User: The target is a DUF2218 domain-containing protein from Alphaproteobacteria.

Target sequence: MTDMANRQQSHAAIATSNASRYLQQLCKHFAHKVEASFDERVGIVRFSIGDCRLLAEDAVLRLALDAPDAEKLVQLRDVVESHLVRFAFRETLSINWLPGGGGAGTLRSP

Starting nanobody, numbered sequentially along the chain: QVQLVESGGGLVQAGGSLRLSCAASGFTISRYTMGWYRQAPGKQRELVAAILRSGSTYYADFVKGRFTISRGNAKNTVYLQMNSLSVEDTAVYYCATLRYDDETGGPYGYWGQGTQVTVSS

Predicted structure:
């Protein structure tokens, strides 16, 4: 059995018609604190605890997190989730985190 | 003053169950992401489970399906229900806040003193 990865990854697909708005709000919020790069469809925020990549589709906001370890991944989920929930004050977001990079298609070894 | 006090550890046979409790004082537990860690002799401390402020949960791959983290807001307490225990779960279990500081990126928070869990075969 080969263990090829030390990094921890998580992703979510959030149903919302405001994907681009939330992407831009998140990236703008952190841009003066950490490295962030974004437009209306794609974003990345580089926290010291890991990276958050965002993709805004018409009805889905996709999130992909990458962190050095599980503790930092949990902290990163918390930071991203709490800000998105606050930005989405007019709706209830359903955020279900799954392991892996999202859209990468990597299968876990049994 | 902030305190986290773990309880519920002890000796249990393999296949058995334990419920750990983490009573918090000096702060409101639901305002923080809370976690359970464990450390076995000769090993690094590792995150077992966490419950985020939103109520969403995290479980390490090694405990998938056997443990459940929850919180009781009325008692300001976080719980870890541990089922189907094996000798490999033997460790000191710690309750902690998982706090992130944007500027330093390091973990920062309060830790309990730990409760011993020993699983005998």
């Amino acid at each position: 059995m080969t263990d090829m990865a030390n990094r921890q990854q998580s992703h979510a697909a959030i149903a919302t018609s405001n994907a681009s708005r939330y992407l831009q709000q998140l990236c703008k919020h952190f841009a003066h604190k950490v490295e962030a790069s974004f437009d209306e469809r794609v974003g990345i925020v580089r926290f010291s605890i890991g990276d958050c990549r965002l993709l805004a589709e018409d009805a889905v906001l996709r999130l992909a997190l990458d962190a050095p370890d599980a503790e930092k991944l949990v902290q990163l989920r918390d930071v991203v989730e709490s800000h998105l929930v606050r930005f989405a004050f007019r709706e209830t977001l359903s955020i279900n985190w799954l392991p892996g990079g999202g859209g990468a298609g990597t299968l876990r070894s049994p | 003053q902030v305190q986290l006090v773990e309880s519920g550890g002890g000796l249990v046979q393999a296949g058995g169950s334990l419920r750990l409790s983490c009573a918090a004082s000096g702060f409101t537990i639901s305002r923080y992401t809370m976690g359970w860690y464990r450390q076995a002799p000769g090993k690094q401390r590792e995150l077992v489970a966490a419950i985020l402020r939103s109520g969403s949960t995290y479980y390490a791959d090694f405990v998938k399906g056997r443990f459940t983290i929850s919180r009781g807001n009325a008692k300001n307490t976080v719980y870890l229900q541990m089922n189907s225990l094996s000798v490999e779960d033997t460790a000191v279990y710690y309750c902690a806040t998982l706090r992130y500081d944007d500027e330093t990126g390091g973990p920062y928070g309060y830790w309990g003193q730990g409760t011993q869990v020993t699983v005998s075969s």

Advisor: Every structure and outcome here is a computed view of the interface, not a laboratory measurement.

User: The first trial is D102P in the binder's CDR3, where Asp102 only grazes target Phe30 and Lys33. Is it predicted to strengthen or weaken binding?

Advisor: It is predicted to strengthen it, and becomes the incumbent, the best design so far. Pro102 rests against target Phe30, Phe47 and Val79, a hydrophobic patch that probably suits a nonpolar ring better than a carboxylate.

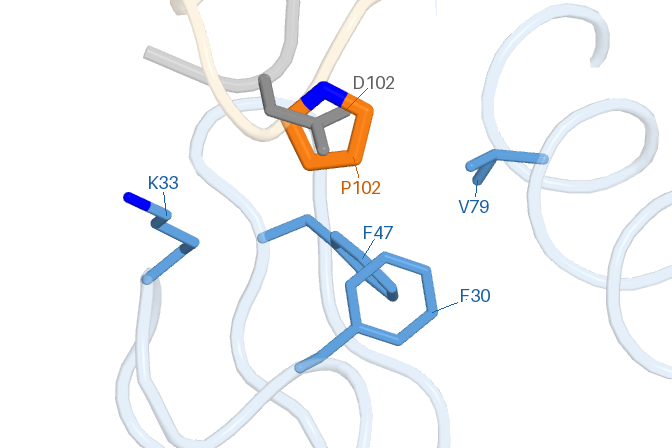
D102P, with the old side chain gray, the new one orange, and target Phe30, Lys33, Phe47 and Val79 blue. Here and below, any dashes link polar atoms that lie close in one sampled model; a bond that most other predictions lack is treated as absent in the text.

User: In CDR2, Ser56 hydrogen-bonds to target Arg77, and Tyr58 lies against target Ala70 and Val74. After S56P and Y58R, how well is the nanobody expected to bind?

Advisor: Probably far less well. No reliable binding arrangement emerges. Proline removes a hydroxyl and arginine brings positive charge near target Arg77, so either could be responsible.

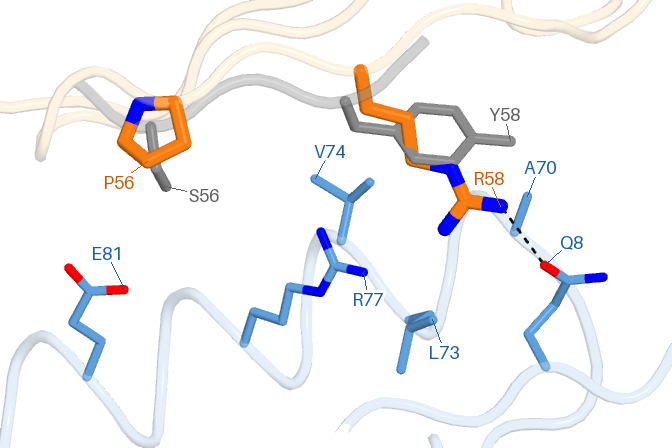
S56P and Y58R near target Ala70, Val74 and Arg77.

User: Binder Leu52 contacts target Arg77 and Asp78, and binder Leu98 meets target Val74. In CDR3, Tyr100 packs against target Phe47, Ile49, Gln75 and Val79 and hydrogen-bonds to Ser48. Evaluate L52H, L98Y and Y100V together.

Advisor: This variant probably underperforms the incumbent by a wide margin. With no dependable modelled complex, contacts cannot show which mutation matters.

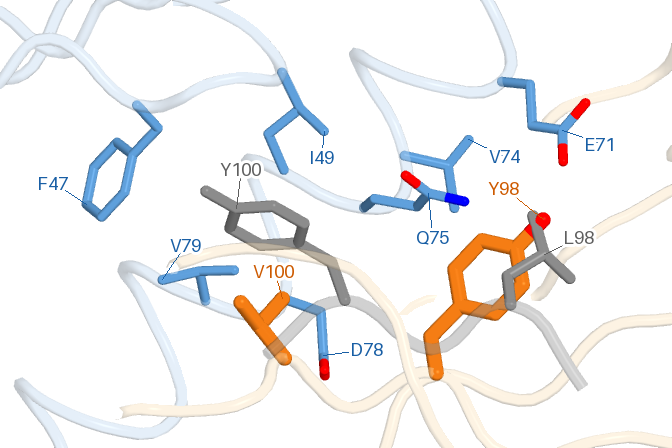
L98Y and Y100V among target Phe47, Ile49, Val74 and Val79.

User: Does changing the same Leu52 and Tyr100 with L52Y and Y100N hurt binding?

Advisor: Yes, predicted binding falls sharply, and the nanobody's placement is uncertain. Asparagine may be too small and polar to replace the ring, though its effect is not isolated.

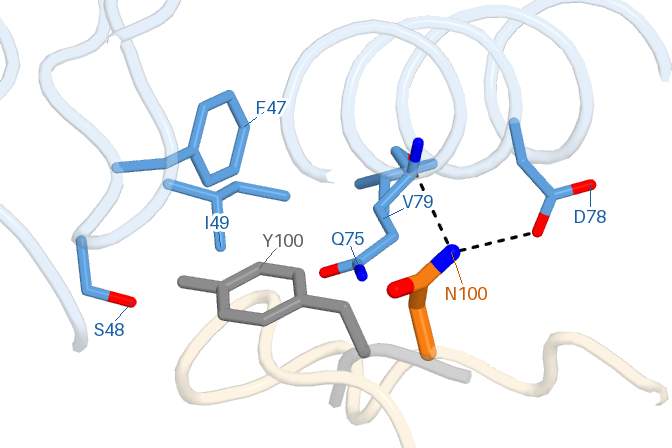
Y100N beside target Phe47, Ser48, Ile49 and Val79.

User: Binder Arg53 forms a salt bridge with target Asp78 and a hydrogen bond with Ser82. Binder Ser54 hydrogen-bonds to target Glu81, and binder Arg99 brushes target Gln75. Are R53K, S54H and R99L predicted to strengthen or weaken binding?

Advisor: They are predicted to weaken it. Lys53 keeps the salt bridge, His54 lies against target Glu81, Ser82 and Val85, and Leu99's backbone bonds to Gln75. Losing the hydrogen bonds to Glu81 and Ser82 may outweigh these gains.

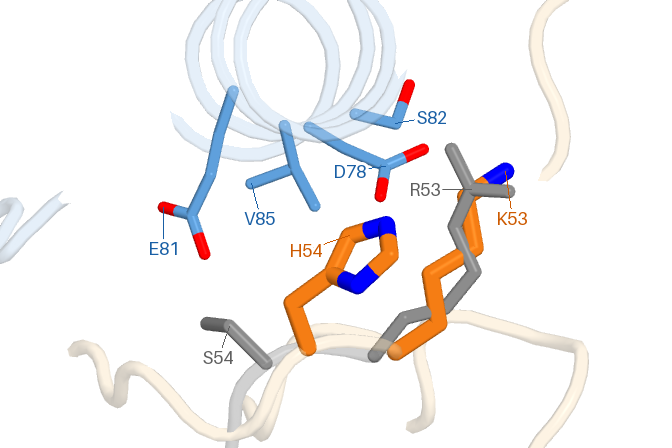
R53K and S54H with target Asp78, Glu81, Ser82 and Val85.

User: Thr33 in CDR1 hydrogen-bonds to target Asp78, while Pro107 in CDR3 makes no consistent contact. How is binding after T33V and P107T?

Advisor: It is predicted to be better, and both mutations carry forward. Val33 packs against Asp78, and Thr107 lightly touches target Ile49 and Gln75. The backbones of binder Arg53 and Gly105 gain hydrogen bonds to target Asp78 and Ser48 respectively, suggesting that the loops settle more favorably.

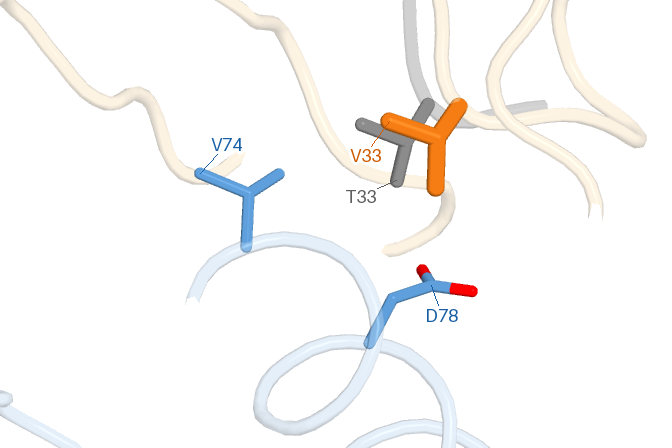
T33V next to target Val74 and Asp78.

User: The backbone of binder Thr57 bonds to target Arg77, and binder Tyr58 and Tyr100 keep their earlier contacts. How does T57S with Y58I and Y100R compare with the incumbent?

Advisor: It probably falls far short. No convincing complex is predicted. One possible cost is putting arginine's charge into the largely hydrophobic site around Tyr100.

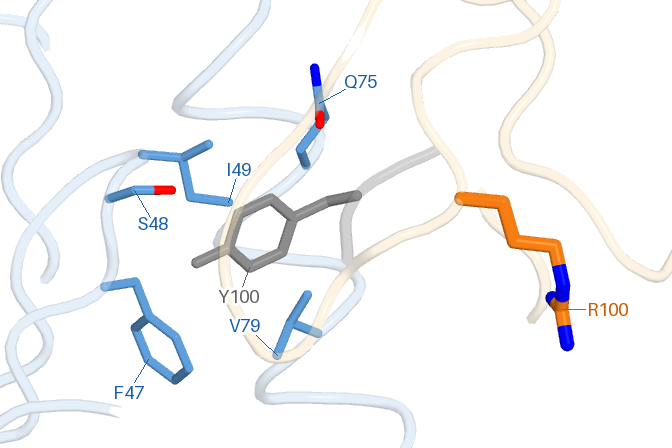
Y100R facing target Phe47, Ser48, Ile49 and Val79.

User: In CDR3, the Arg99 and Gly105 backbones bond to target Gln75 and Ser48 respectively. Do R99N and G105Q hurt binding?

Advisor: No, predicted binding is essentially unchanged, and the incumbent stays. Gln105 keeps its backbone bond and adds packing against target Val34 and Ser48. Asn99 only skims Gln75, and binder Tyr100 loses target Phe47, so gains and losses may cancel.

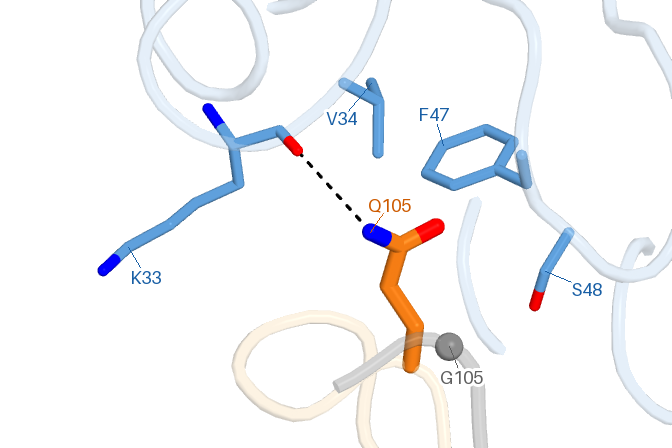
G105Q near target Lys33, Val34, Phe47 and Ser48.

User: Y100F removes just the hydroxyl from binder Tyr100, which bonds to target Ser48's side chain and backbone. Is binding predicted to strengthen or weaken?

Advisor: It is predicted to weaken. Phe100 still meets target Ile49, Gln75 and Val79, but loses Phe47 and the Ser48 bonds. The backbone bonds from binder Arg53 and Gly105 also disappear. The hydroxyl probably helps hold the ring and its loop in place.

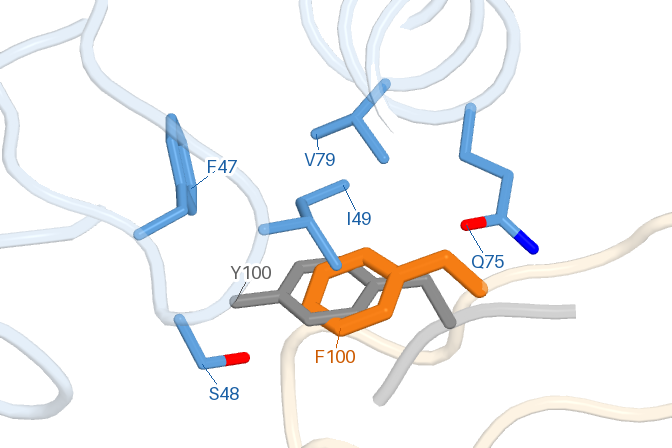
Y100F with target Phe47, Ser48, Ile49, Gln75 and Val79.

User: Binder Leu52 now touches target Val74, Arg77 and Asp78, and binder Tyr100 sits as before. What binding is expected after L52W and Y100I?

Advisor: Probably much poorer binding. Trp52 keeps those contacts and bonds to Val74's backbone, but Ile100 reaches only target Gln75. CDR2 also loses hydrogen bonds to target Asp78, Glu81 and Ser82, perhaps because the bulky tryptophan shifts it.

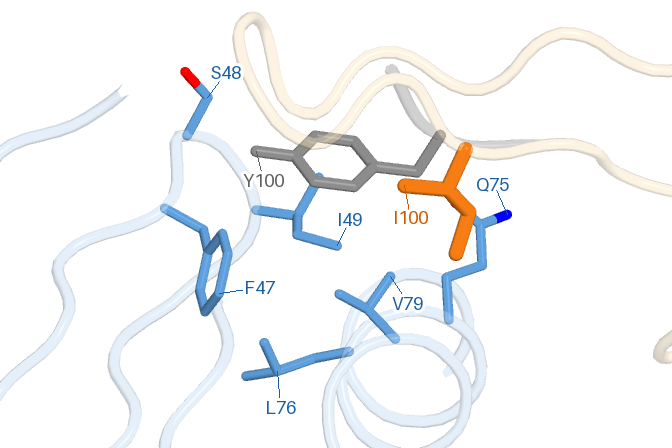
Y100I amid target Phe47, Ile49, Gln75 and Val79.

User: Evaluate L52Y and Y100M, at those same positions, against the incumbent.

Advisor: The pair probably does far worse. The modelled placement is too uncertain to explain why, although methionine lacks tyrosine's ring and hydroxyl.

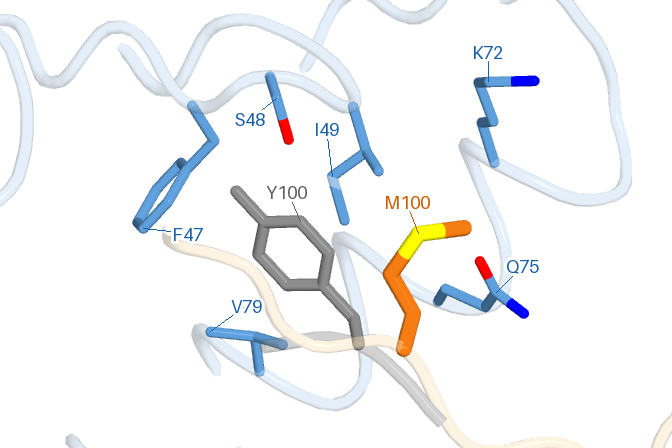
Y100M beside target Phe47, Ser48, Ile49 and Gln75.

User: With binder Leu52 against the target helix and binder Thr107 grazing target Ile49 and Gln75, do L52F and T107L hurt binding?

Advisor: No, predicted binding holds about level, so neither is kept. Phe52 retains leucine's contacts, and Leu107 packs against target Ile49, Glu71 and Gln75. Hydrogen bonds lost by binder Tyr37 and Arg53 may offset that packing and new bonds elsewhere.

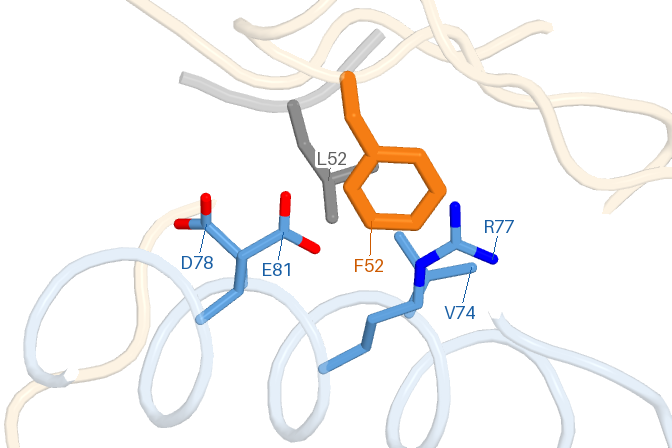
L52F against target Val74, Arg77 and Asp78.

User: Binder Val33 rests on target Asp78, while binder Arg53 bonds to that aspartate and target Ser82. Are V33H and R53N predicted to strengthen or weaken binding?

Advisor: They are predicted to weaken it greatly. His33 hydrogen-bonds to Asp78, but Asn53 finds no lasting partner. Disengaging position 53 may be costly, even though binder Arg99 now forms a salt bridge with Asp78.

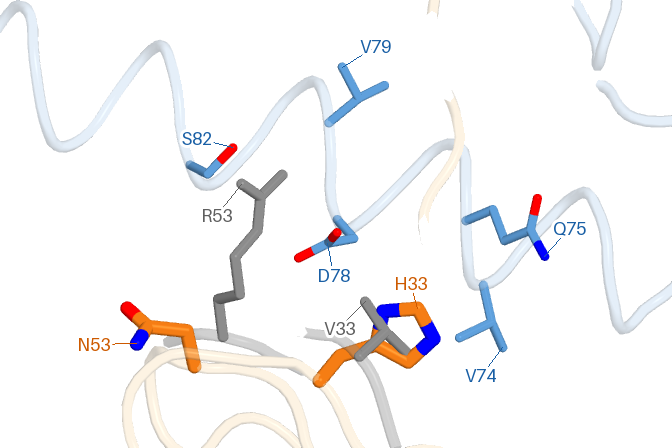
V33H and R53N near target Asp78 and Ser82.

User: Binder Tyr100 still reaches target Ser48 and its hydrophobic neighbors, and binder Thr107 makes only glancing contact. How is binding after Y100I and T107D?

Advisor: It is predicted to be about as good, leaving the incumbent in place. Ile100 packs against target Glu71, Lys72 and Gln75, while Asp107 sits near the like-charged Glu71. Binder Pro102 loses target Phe30 but gains Ile49, Val79 and a backbone bond with Ser48, perhaps covering for the missing tyrosine.

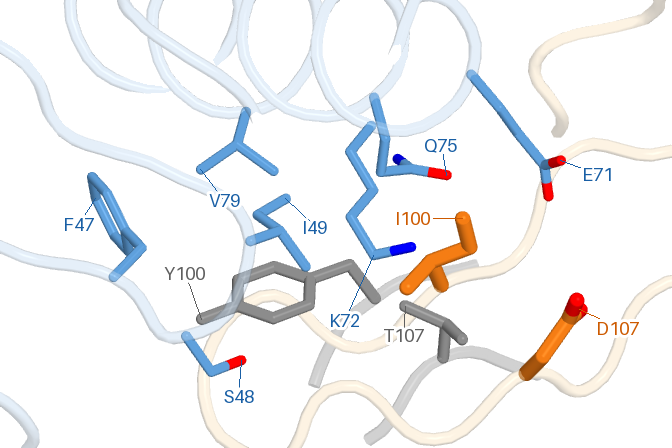
Y100I and T107D with target Ser48, Ile49, Glu71, Lys72 and Gln75.

User: Binder Arg53 engages target Asp78 and Ser82, binder Tyr58 covers target Ala70 and Val74, and binder Thr107 remains peripheral. Evaluate R53M, Y58Q and T107V together.

Advisor: This variant probably outperforms the incumbent, and replaces it. Met53 packs against target Ser82 and Val85, with its backbone bonding to Glu81. Gln58 contacts target Leu73 and Val74 and hydrogen-bonds to Arg77 and Ala70's backbone. Val107 meets target Gln75, and binder Ser56 reaches target Trp97. Broader CDR2 contact may explain the gain, but no single mutation can be credited.

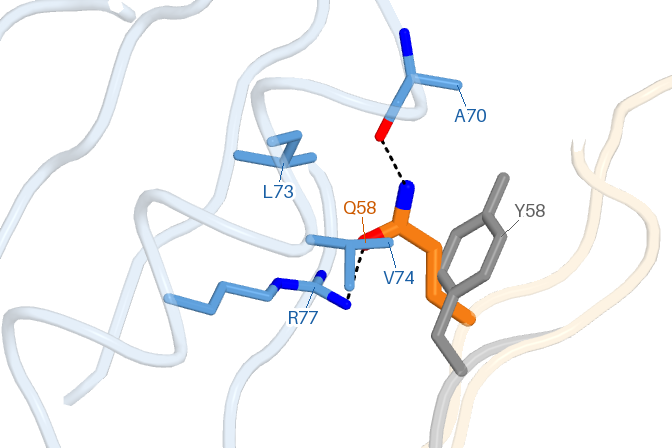
Y58Q alongside target Ala70, Leu73, Val74 and Arg77.

User: Binder Gln58 has those contacts, and binder Pro102 lies against target Phe30 and Phe47. Do the reversions Q58Y and P102D hurt binding?

Advisor: Yes, predicted binding drops steeply. Tyr58 touches only target Ala70 and Val74, and binder Ser56 loses target Trp97. Asp102 bonds to target His29 and His83 and contacts Phe30 and Lys33, which apparently does not compensate.

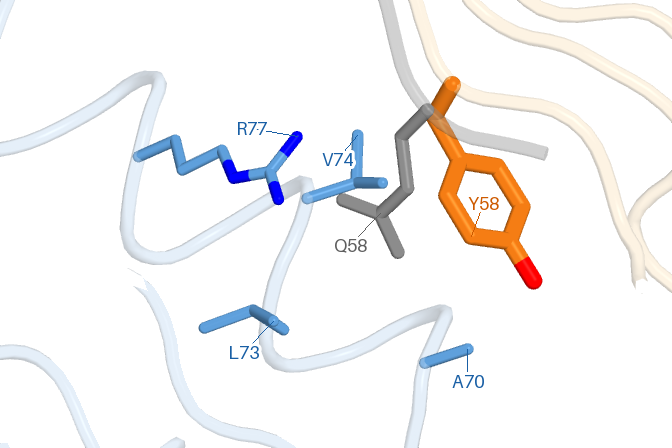
Q58Y by target Ala70, Leu73, Val74 and Arg77.

User: Which design is best overall, and what does this target want?

Advisor: The design carrying T33V, R53M, Y58Q, D102P and P107V, predicted to bind far better than the start: QVQLVESGGGLVQAGGSLRLSCAASGFTISRYVMGWYRQAPGKQRELVAAILMSGSTQYADFVKGRFTISRGNAKNTVYLQMNSLSVEDTAVYYCATLRYDPETGGVYGYWGQGTQVTVSS

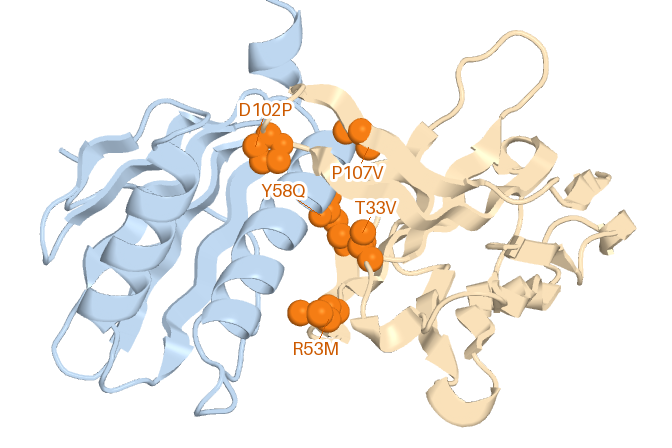
The final complex, with the target pale blue, the binder pale orange and side chains changed from the start as orange spheres.

In CDR3, the predictions favor proline at 102 against target Phe30 and Phe47, and tyrosine at 100, combining hydrophobic packing with hydrogen bonds to target Ser48. Single mutations support both choices.

Along the target helix from Ala70 to Val85, they favor nonpolar side chains at binder Val33, Leu52, Met53 and Val107, with hydrogen bonding from binder Ser54, Ser56 and Gln58. These preferences are less certain because they come from combined mutations, and a salt bridge from position 53 appears dispensable.

The predictions argue against aspartate at 102, and more tentatively against leaving 53 without a partner or placing proline at 56 with arginine at 58. They also discourage replacing Tyr100, whose loss is tolerated only in a variant where Pro102 takes over some of its contacts.